A histidine on one helix of the target lay between a lysine-bearing stretch of that helix and the antibody's light chain, and it makes a good landmark for this site. The target was a peptidase M15B domain-containing protein from a Verrucomicrobiota bacterium, possibly just one domain of it, and the binder was an antibody Fv.

The target sequence was: MSQAKYDERTEQHIASLQPDFADRVRQWLAECRQQGLNPYIHFGSRSIEEQRKLRQKFLAGGPKAVDPERSYHCYGRAFDWVNITDADGGDAGLAWDDDKTYAKGTHIGAQFQIVGIGSGDNDHLQDARFGTFADLPRSEFGSFPA

The starting design was: VH: QVQLQQSGAELVRPGTSVKISCKASGYDFILRQMGWVKQRPGHGLEWIGDILPLKDNTNYNEKFKGKATLTADTSSSTAYMQLSSLTSEDSAVYFCATGNPLGSYWGQGTTLTVSS VL: DIQMTQSSSSFSVSLGDRTTITCKASEDIFPSVAWFQQKPGNAPRLLISGASRLQTGVPSRFSGSGSGKDYTLSITSLQTEDVATYYCQQQFLSPLTFGGGTKLEIK

Here is the predicted structure of the unmutated complex.
Amino acid sequence: MSQAKYDERTEQHIASLQPDFADRVRQWLAECRQQGLNPYIHFGSRSIEEQRKLRQKFLAGGPKAVDPERSYHCYGRAFDWVNITDADGGDAGLAWDDDKTYAKGTHIGAQFQIVGIGSGDNDHLQDARFGTFADLPRSEFGSFPA
Amino acid sequence: QVQLQQSGAELVRPGTSVKISCKASGYDFILRQMGWVKQRPGHGLEWIGDILPLKDNTNYNEKFKGKATLTADTSSSTAYMQLSSLTSEDSAVYFCATGNPLGSYWGQGTTLTVSS
Amino acid sequence: DIQMTQSSSSFSVSLGDRTTITCKASEDIFPSVAWFQQKPGNAPRLLISGASRLQTGVPSRFSGSGSGKDYTLSITSLQTEDVATYYCQQQFLSPLTFGGGTKLEIK
Repeated sequence: MSQAKYDERTEQHIASLQPDFADRVRQWLAECRQQGLNPYIHFGSRSIEEQRKLRQKFLAGGPKAVDPERSYHCYGRAFDWVNITDADGGDAGLAWDDDKTYAKGTHIGAQFQIVGIGSGDNDHLQDARFGTFADLPRSEFGSFPA
Repeated sequence: QVQLQQSGAELVRPGTSVKISCKASGYDFILRQMGWVKQRPGHGLEWIGDILPLKDNTNYNEKFKGKATLTADTSSSTAYMQLSSLTSEDSAVYFCATGNPLGSYWGQGTTLTVSS
Repeated sequence: DIQMTQSSSSFSVSLGDRTTITCKASEDIFPSVAWFQQKPGNAPRLLISGASRLQTGVPSRFSGSGSGKDYTLSITSLQTEDVATYYCQQQFLSPLTFGGGTKLEIK
């Protein structure tokens, strides 16, 4: 995949977020680039139905997943990212296993009220303005741009 | 409100194992990292390790590899730390901690005494 | 594992004075440092995260700074309630190791 294609997908995922959070994510992205990172945002908002399917798989013995009401992705308040090291290198050009790079992105996020959930889900960042799922506005549940 | 409630004090013999629990409430347990900390009397804090229940991902301080085992039970929102092959050096207060930033919330501590 | 070193184990300082506590990392931790206060019989209390970000409810006389491997916690206009042990912790890479602690006493 080319740098232009990564940029297109990154913008699509940012555009799916709540507008105020999307603005802070763009600031985070710009600051990451200023500091020598090249983030690719590979996921943004998730529909209630998509999260419900993940939850059903978990209840049937699959990978752990929370109820949709507890997922910041379902409110347009979370995104997943990975650093591009070689835009022409396909999956091998993405730093999926680079803990230091993820830690840098998370640290940069603090300036823009963006926070991670800990090692083990390093690519996930979410809106720090909401400390728990209970603080998320109900009106945003399943209701986010495109 | 976030609360971490730890199991009670333990008095055990050398060579045995113990399992200390930390029950979480007021947040989604699966989506937040839990850390464990040791403090011997008159000594500093030592980070034992951490677990993210979502992925069962664990990281251990090298000093505690083979000594401590961290697990999480999502059905009960409870984190566990098992300490094996106990010696007098394991006598300490043990804390669980969580939050963003990590360390914003702490359990009350569990005193472990290893005595012959 | 990343090691954190607090070279001073204790200080005695006068009320109202400024003091600093230092912490050195074994590698660059990209200012991912937390500072904790602990009084006997209590769990630690988080004061500062990200090297300089003061936590809610922490008095403004506390501040933090540093970059790379070298970090400081500063306390201005020292008060009696500041008698405690202070720990740095790197929060850059798991496991999140602590420094050895610095006990602060008032003359």

All structures and binding effects were computed with a model, and none was measured. Residues are numbered sequentially along each chain, with antibody residues marked VH or VL.

At the start, VL Phe30 and VL Ser32 met that histidine, the target's His107, while VL Glu27 formed a salt bridge with Lys100. VH spread over the target's loops, from Lys64 and Val66 to the Ile117–Asp121 segment and Phe133. Each variant was built on the working design, the best so far, and compared with it.

The first variant, VH I30L + VL S32A, was predicted to bind better. In CDR-H1, isoleucine had rested against the target's Lys64 and Val66, whereas leucine kept only Val66. In CDR-L1, alanine lacked the hydroxyl needed for serine's hydrogen bond to His107 and merely grazed that residue. Elsewhere, VH Thr74 gained a hydrogen bond to Lys64, and VL Pro31 settled against His107. These new contacts may have outweighed the losses, but neither substitution can be credited alone. Both were carried into the working design.

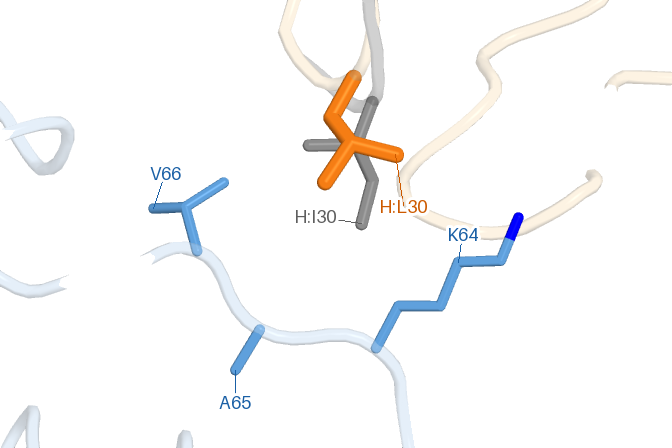
VH I30L is shown near the target's Lys64, Ala65 and Val66, with the old side chain gray, the new one orange and target residues blue. Each close-up shows one of several predicted models, with close polar atoms joined by dashes; only those that persist from model to model count as bonds in the text.

VH D28N was predicted to be severely damaging. This CDR-H1 aspartate had formed a salt bridge with the target's Arg70 in the starting model. In the working design it lay against Thr132 and Phe133 and hydrogen-bonded to the Phe133 backbone. With asparagine, the complex could not be modelled reliably. The two side chains are nearly the same size, so the carboxylate probably mattered, both as a strong hydrogen-bond acceptor and as a negative charge near Arg70. Aspartate stayed.

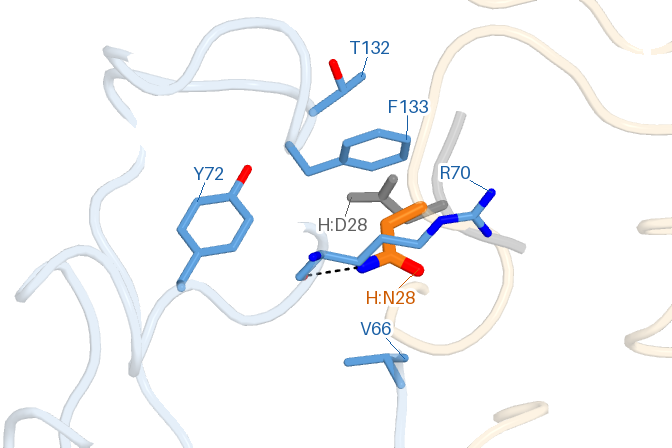
VH D28N is shown with the target's Val66, Arg70, Tyr72, Thr132 and Phe133.

VL R53M was predicted to be neutral. The CDR-L2 arginine had only brushed the target's Ala110, and methionine packed against it, as a flexible nonpolar chain can against a methyl group. Meanwhile VL Phe30 gained contact with Gln35 but lost its backbone hydrogen bond to His107. With no net benefit, the substitution was not kept.

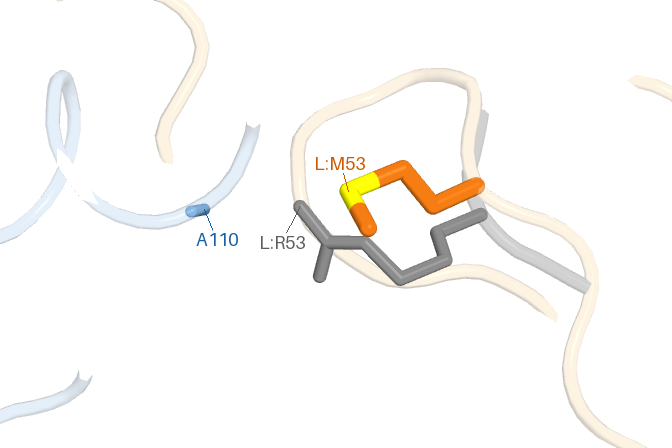
VL R53M is shown beside the target's Ala110.

Shortening two CDR-H2 side chains with VH L52V + N57S was predicted to weaken binding. Leucine had covered the target's Ile117, Ser119, Gly120 and Asp121, while valine met only Gly118. Asparagine had hydrogen-bonded to the Ser119 backbone and leaned on Gly120, which serine hardly reached. VH Lys55 gained packing against Asp121, but the VH Thr74 bond to Lys64 disappeared. A glycine-rich loop offers mostly backbone, and the shorter pair apparently lacked the reach to cover it. The working design was unchanged.

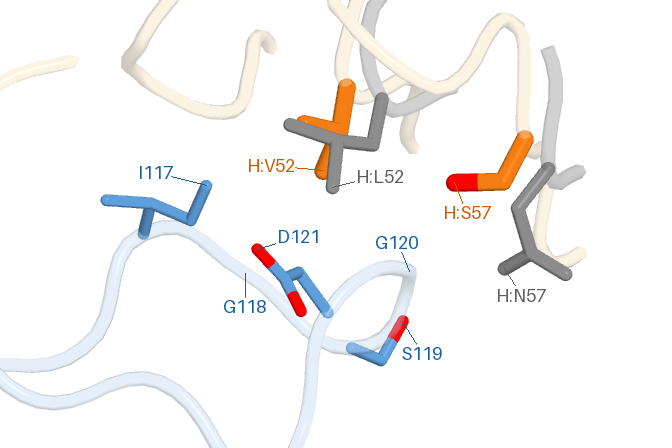
VH L52V + N57S is shown along the target's Ile117, Gly118, Ser119, Gly120 and Asp121.

By the score, VH Q33N + N57R was far inferior. The CDR-H1 glutamine had made a backbone-to-backbone hydrogen bond with the target's Ile117 and packed on Gly118, and asparagine retained only the packing. Arginine at VH 57 still lay on Gly120 but made no bond to Ser119. The bonds from VH Asp28 to Phe133 and VH Thr74 to Lys64 also went, although VH Lys55 packed against Asp121. Such scattered losses suggested a shift in how VH sat, for which either substitution could have been responsible. Both were dropped.

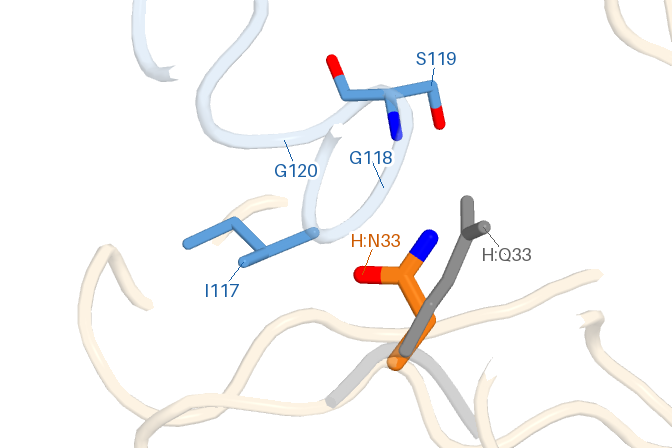
VH Q33N is shown with the target's Ile117, Gly118, Ser119 and Gly120.

VH L31T + VL P31L was predicted to be deleterious. The CDR-H1 leucine had packed on the target's Val66, whereas the shorter, more polar threonine only skimmed Val66 and Ile117. In CDR-L1, leucine preserved proline's contact with His107. Three hydrogen bonds to the target's backbone were lost, those from VH Asp28 to Phe133, VH Gln33 to Ile117 and VH Asn57 to Ser119. The pair was set aside.

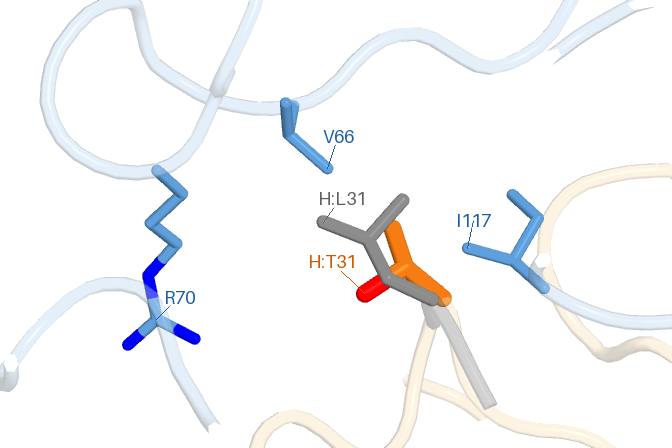
VH L31T is shown among the target's Val66, Arg70 and Ile117.

At the same two positions, VH L31V + VL P31N was predicted to bind worse than the working design. Valine, though nonpolar, made the same faint contacts with Val66 and Ile117 as threonine, and asparagine loosened the contact with His107. The same three hydrogen bonds vanished, while VH Lys55 gained packing on Asp121. One reading is that VH 31 needed leucine's length between two hydrophobic target residues. However, both variants also removed the VL proline, which may have held its loop in shape. The original residues remained.

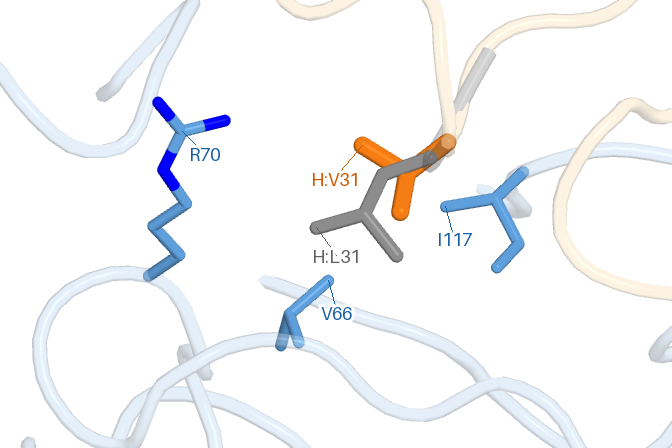
VH L31V is shown among the target's Val66, Arg70 and Ile117.

VH L54K, in CDR-H2, was inferior by the score. Leucine had rested against the target's Lys64, whose long hydrocarbon stem suits a nonpolar partner. The new lysine instead formed a salt bridge with Asp121, and VH Lys55 packed there too, while VH Thr74 lost its bond to Lys64. The added salt bridge seemingly did not repay the lost contacts with Lys64, and like charges may have repelled. Leucine was retained.

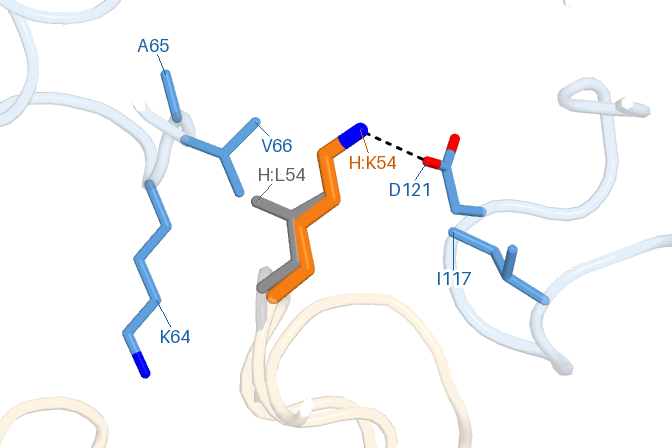
VH L54K is shown with the target's Lys64, Ala65, Val66, Ile117 and Asp121.

The CDR-H1 substitution VH R32S was predicted to be tolerated, leaving binding about the same. Arginine had reached out to hydrogen-bond with the backbone of the target's Gly131, while serine made only a glancing contact with Ile117. The backbone bond between VH Gln33 and Ile117 was lost as well. Neither bond therefore seemed essential, although the contacts did not explain why losing both cost so little. The working design kept its arginine.

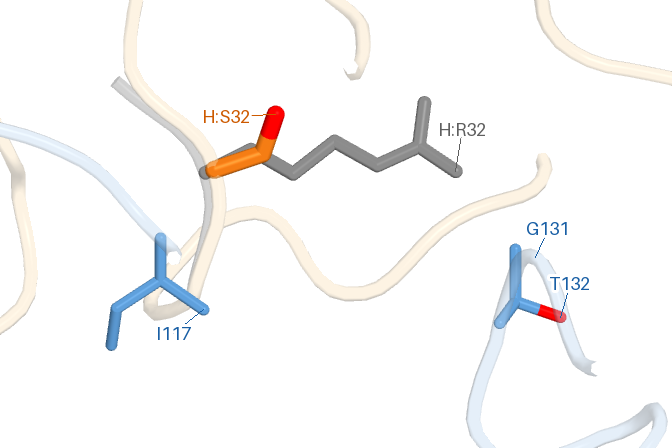
VH R32S is shown with the target's Ile117, Gly131 and Thr132.

VH Q33L + L54G was predicted to weaken binding greatly. Glutamine had sat against the target's Ile117 and Gly118, and leucine against Lys64, but the variant gave no trustworthy pose from which to read new contacts. It removed a polar amide beside the target's backbone and also stripped away the side chain covering Lys64. Either change might have hurt, and neither was adopted.

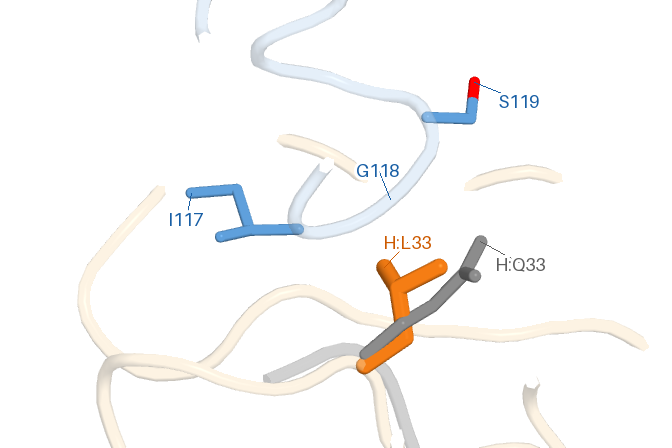
VH Q33L, laid onto the earlier design's pose, is shown with the target's Ile117, Gly118 and Ser119.

For VH D28N + K55G, the predicted effect was strongly deleterious. Aspartate had engaged the target's Thr132 and Phe133, and the CDR-H2 lysine had formed a salt bridge with Asp121, which glycine cannot do. Again the model found no dependable placement. Because VH D28N alone had done similar damage, this variant said little about VH Lys55, and it was discarded.

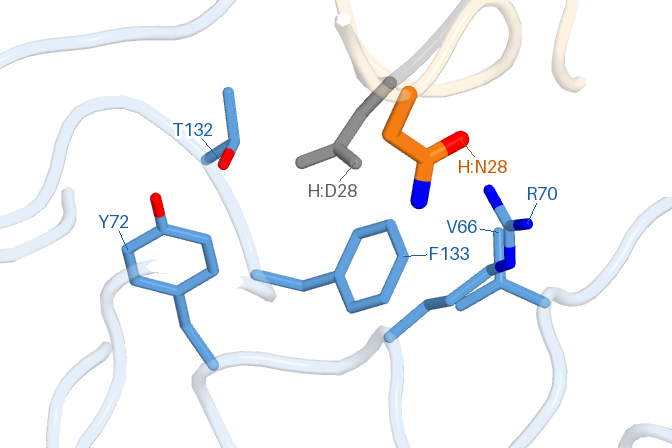
VH D28N, laid onto the earlier design's pose, is shown with the target's Val66, Arg70, Tyr72, Thr132 and Phe133.

VH D28L + VL S94R was predicted to bind far worse. Leucine could offer no side-chain hydrogen bond to the target's Phe133 backbone, and in CDR-L3 a bulky arginine replaced a serine that had just touched Ser119. The pose was too uncertain to interpret. The result fitted a need for the carboxylate at VH 28, though the arginine may have contributed. Neither substitution went forward.

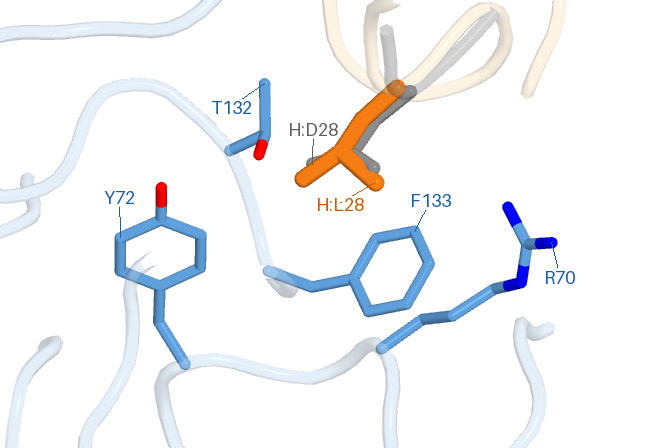
VH D28L, laid onto the earlier design's pose, is shown with the target's Arg70, Tyr72, Thr132 and Phe133.

VL A32V was predicted to be advantageous. Alanine had scarcely reached the target's His107, and valine's two extra methyl groups packed against it. VL Phe30 gained contact with Gln35 but gave up its backbone bond to His107, while VH Asn57 lost its bond to the Ser119 backbone and VL Leu93 left Asp99. Since this single substitution helped despite those losses, nonpolar packing on the histidine was the likely benefit. Valine joined the working design.

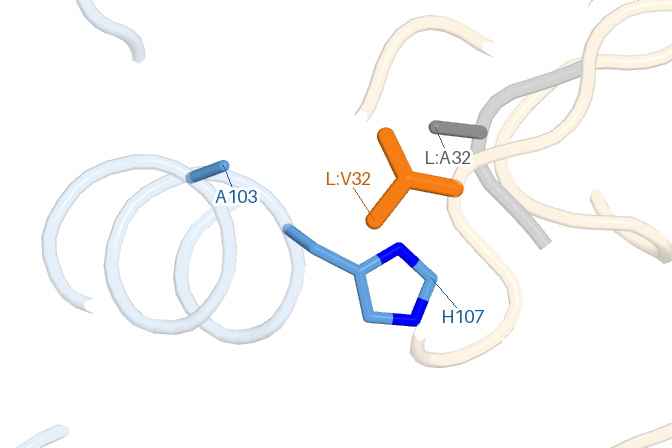
VL A32V is shown with the target's Ala103 and His107.

VH M34L + G99Y was predicted to strengthen binding. Neither position, in CDR-H1 and CDR-H3 respectively, made steady contact with the target before or after. Around them, VH Leu31 gained packing on the target's Ile117, VH Leu52 on Ser119 and VH Lys55 on Asp121. VH Asn100 lost a bond to the Gly116 backbone, and VL Pro31 left His107. The substitutions may have reshaped the loops from within, but their separate effects were unknown. Both were kept.

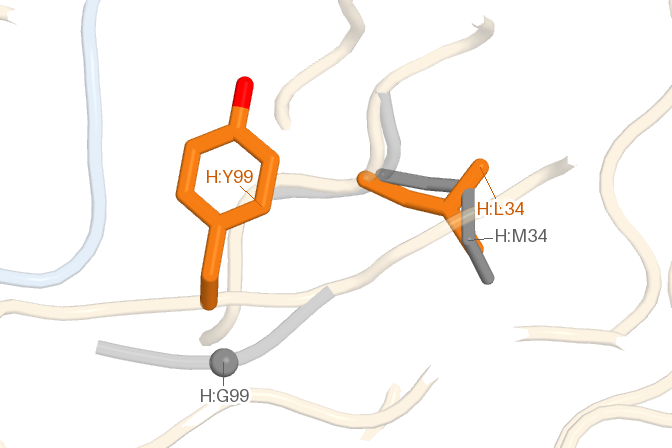
VH M34L + G99Y is shown, with no target residue close enough to be drawn.

That variant was the best overall. It carried VH I30L + M34L + G99Y and VL S32V relative to the start, had a confidently modelled interface, and was predicted to bind far better than the starting design.

Its sequence was: VH: QVQLQQSGAELVRPGTSVKISCKASGYDFLLRQLGWVKQRPGHGLEWIGDILPLKDNTNYNEKFKGKATLTADTSSSTAYMQLSSLTSEDSAVYFCATYNPLGSYWGQGTTLTVSS VL: DIQMTQSSSSFSVSLGDRTTITCKASEDIFPVVAWFQQKPGNAPRLLISGASRLQTGVPSRFSGSGSGKDYTLSITSLQTEDVATYYCQQQFLSPLTFGGGTKLEIK

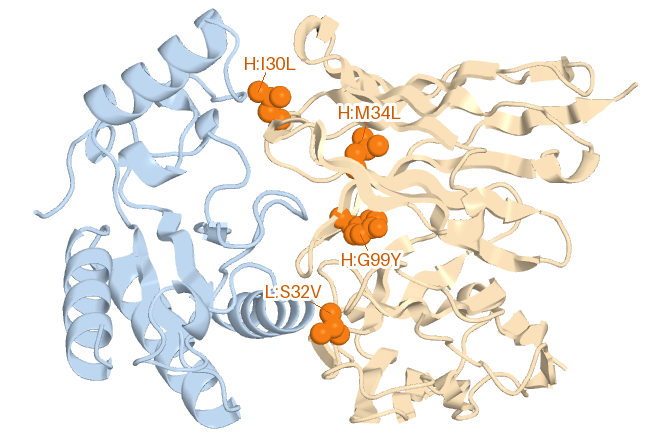
The whole final complex is shown with the target pale blue, the binder pale orange and the side chains that differ from the start as orange spheres.

So what did this target want? The predictions most clearly favored aspartate at VH 28, beside the target's Phe133 backbone, where even asparagine was damaging. They favored nonpolar packing on His107, with valine at VL 32, and leucine at VH 54 against Lys64. Paired substitutions gave more tentative support to leucine at VH 31 and VH 52 and to the amides of VH Gln33 and VH Asn57 along the Ile117–Gly120 loop, as well as to VH Leu30 and the indirectly acting VH Leu34 and VH Tyr99.

VL Phe30 and VL Phe92 on the helix, and the salt bridges from VL Glu27 to Lys100 and VH Asp56 to Lys64, also carried the modelled interface but were never varied. VH 32 and VL 53 each accepted the one replacement tried. The predictions argued against removing the VH 28 carboxylate, shortening the side chains that covered the target's loops, and trading the packing on Lys64 for another positive charge.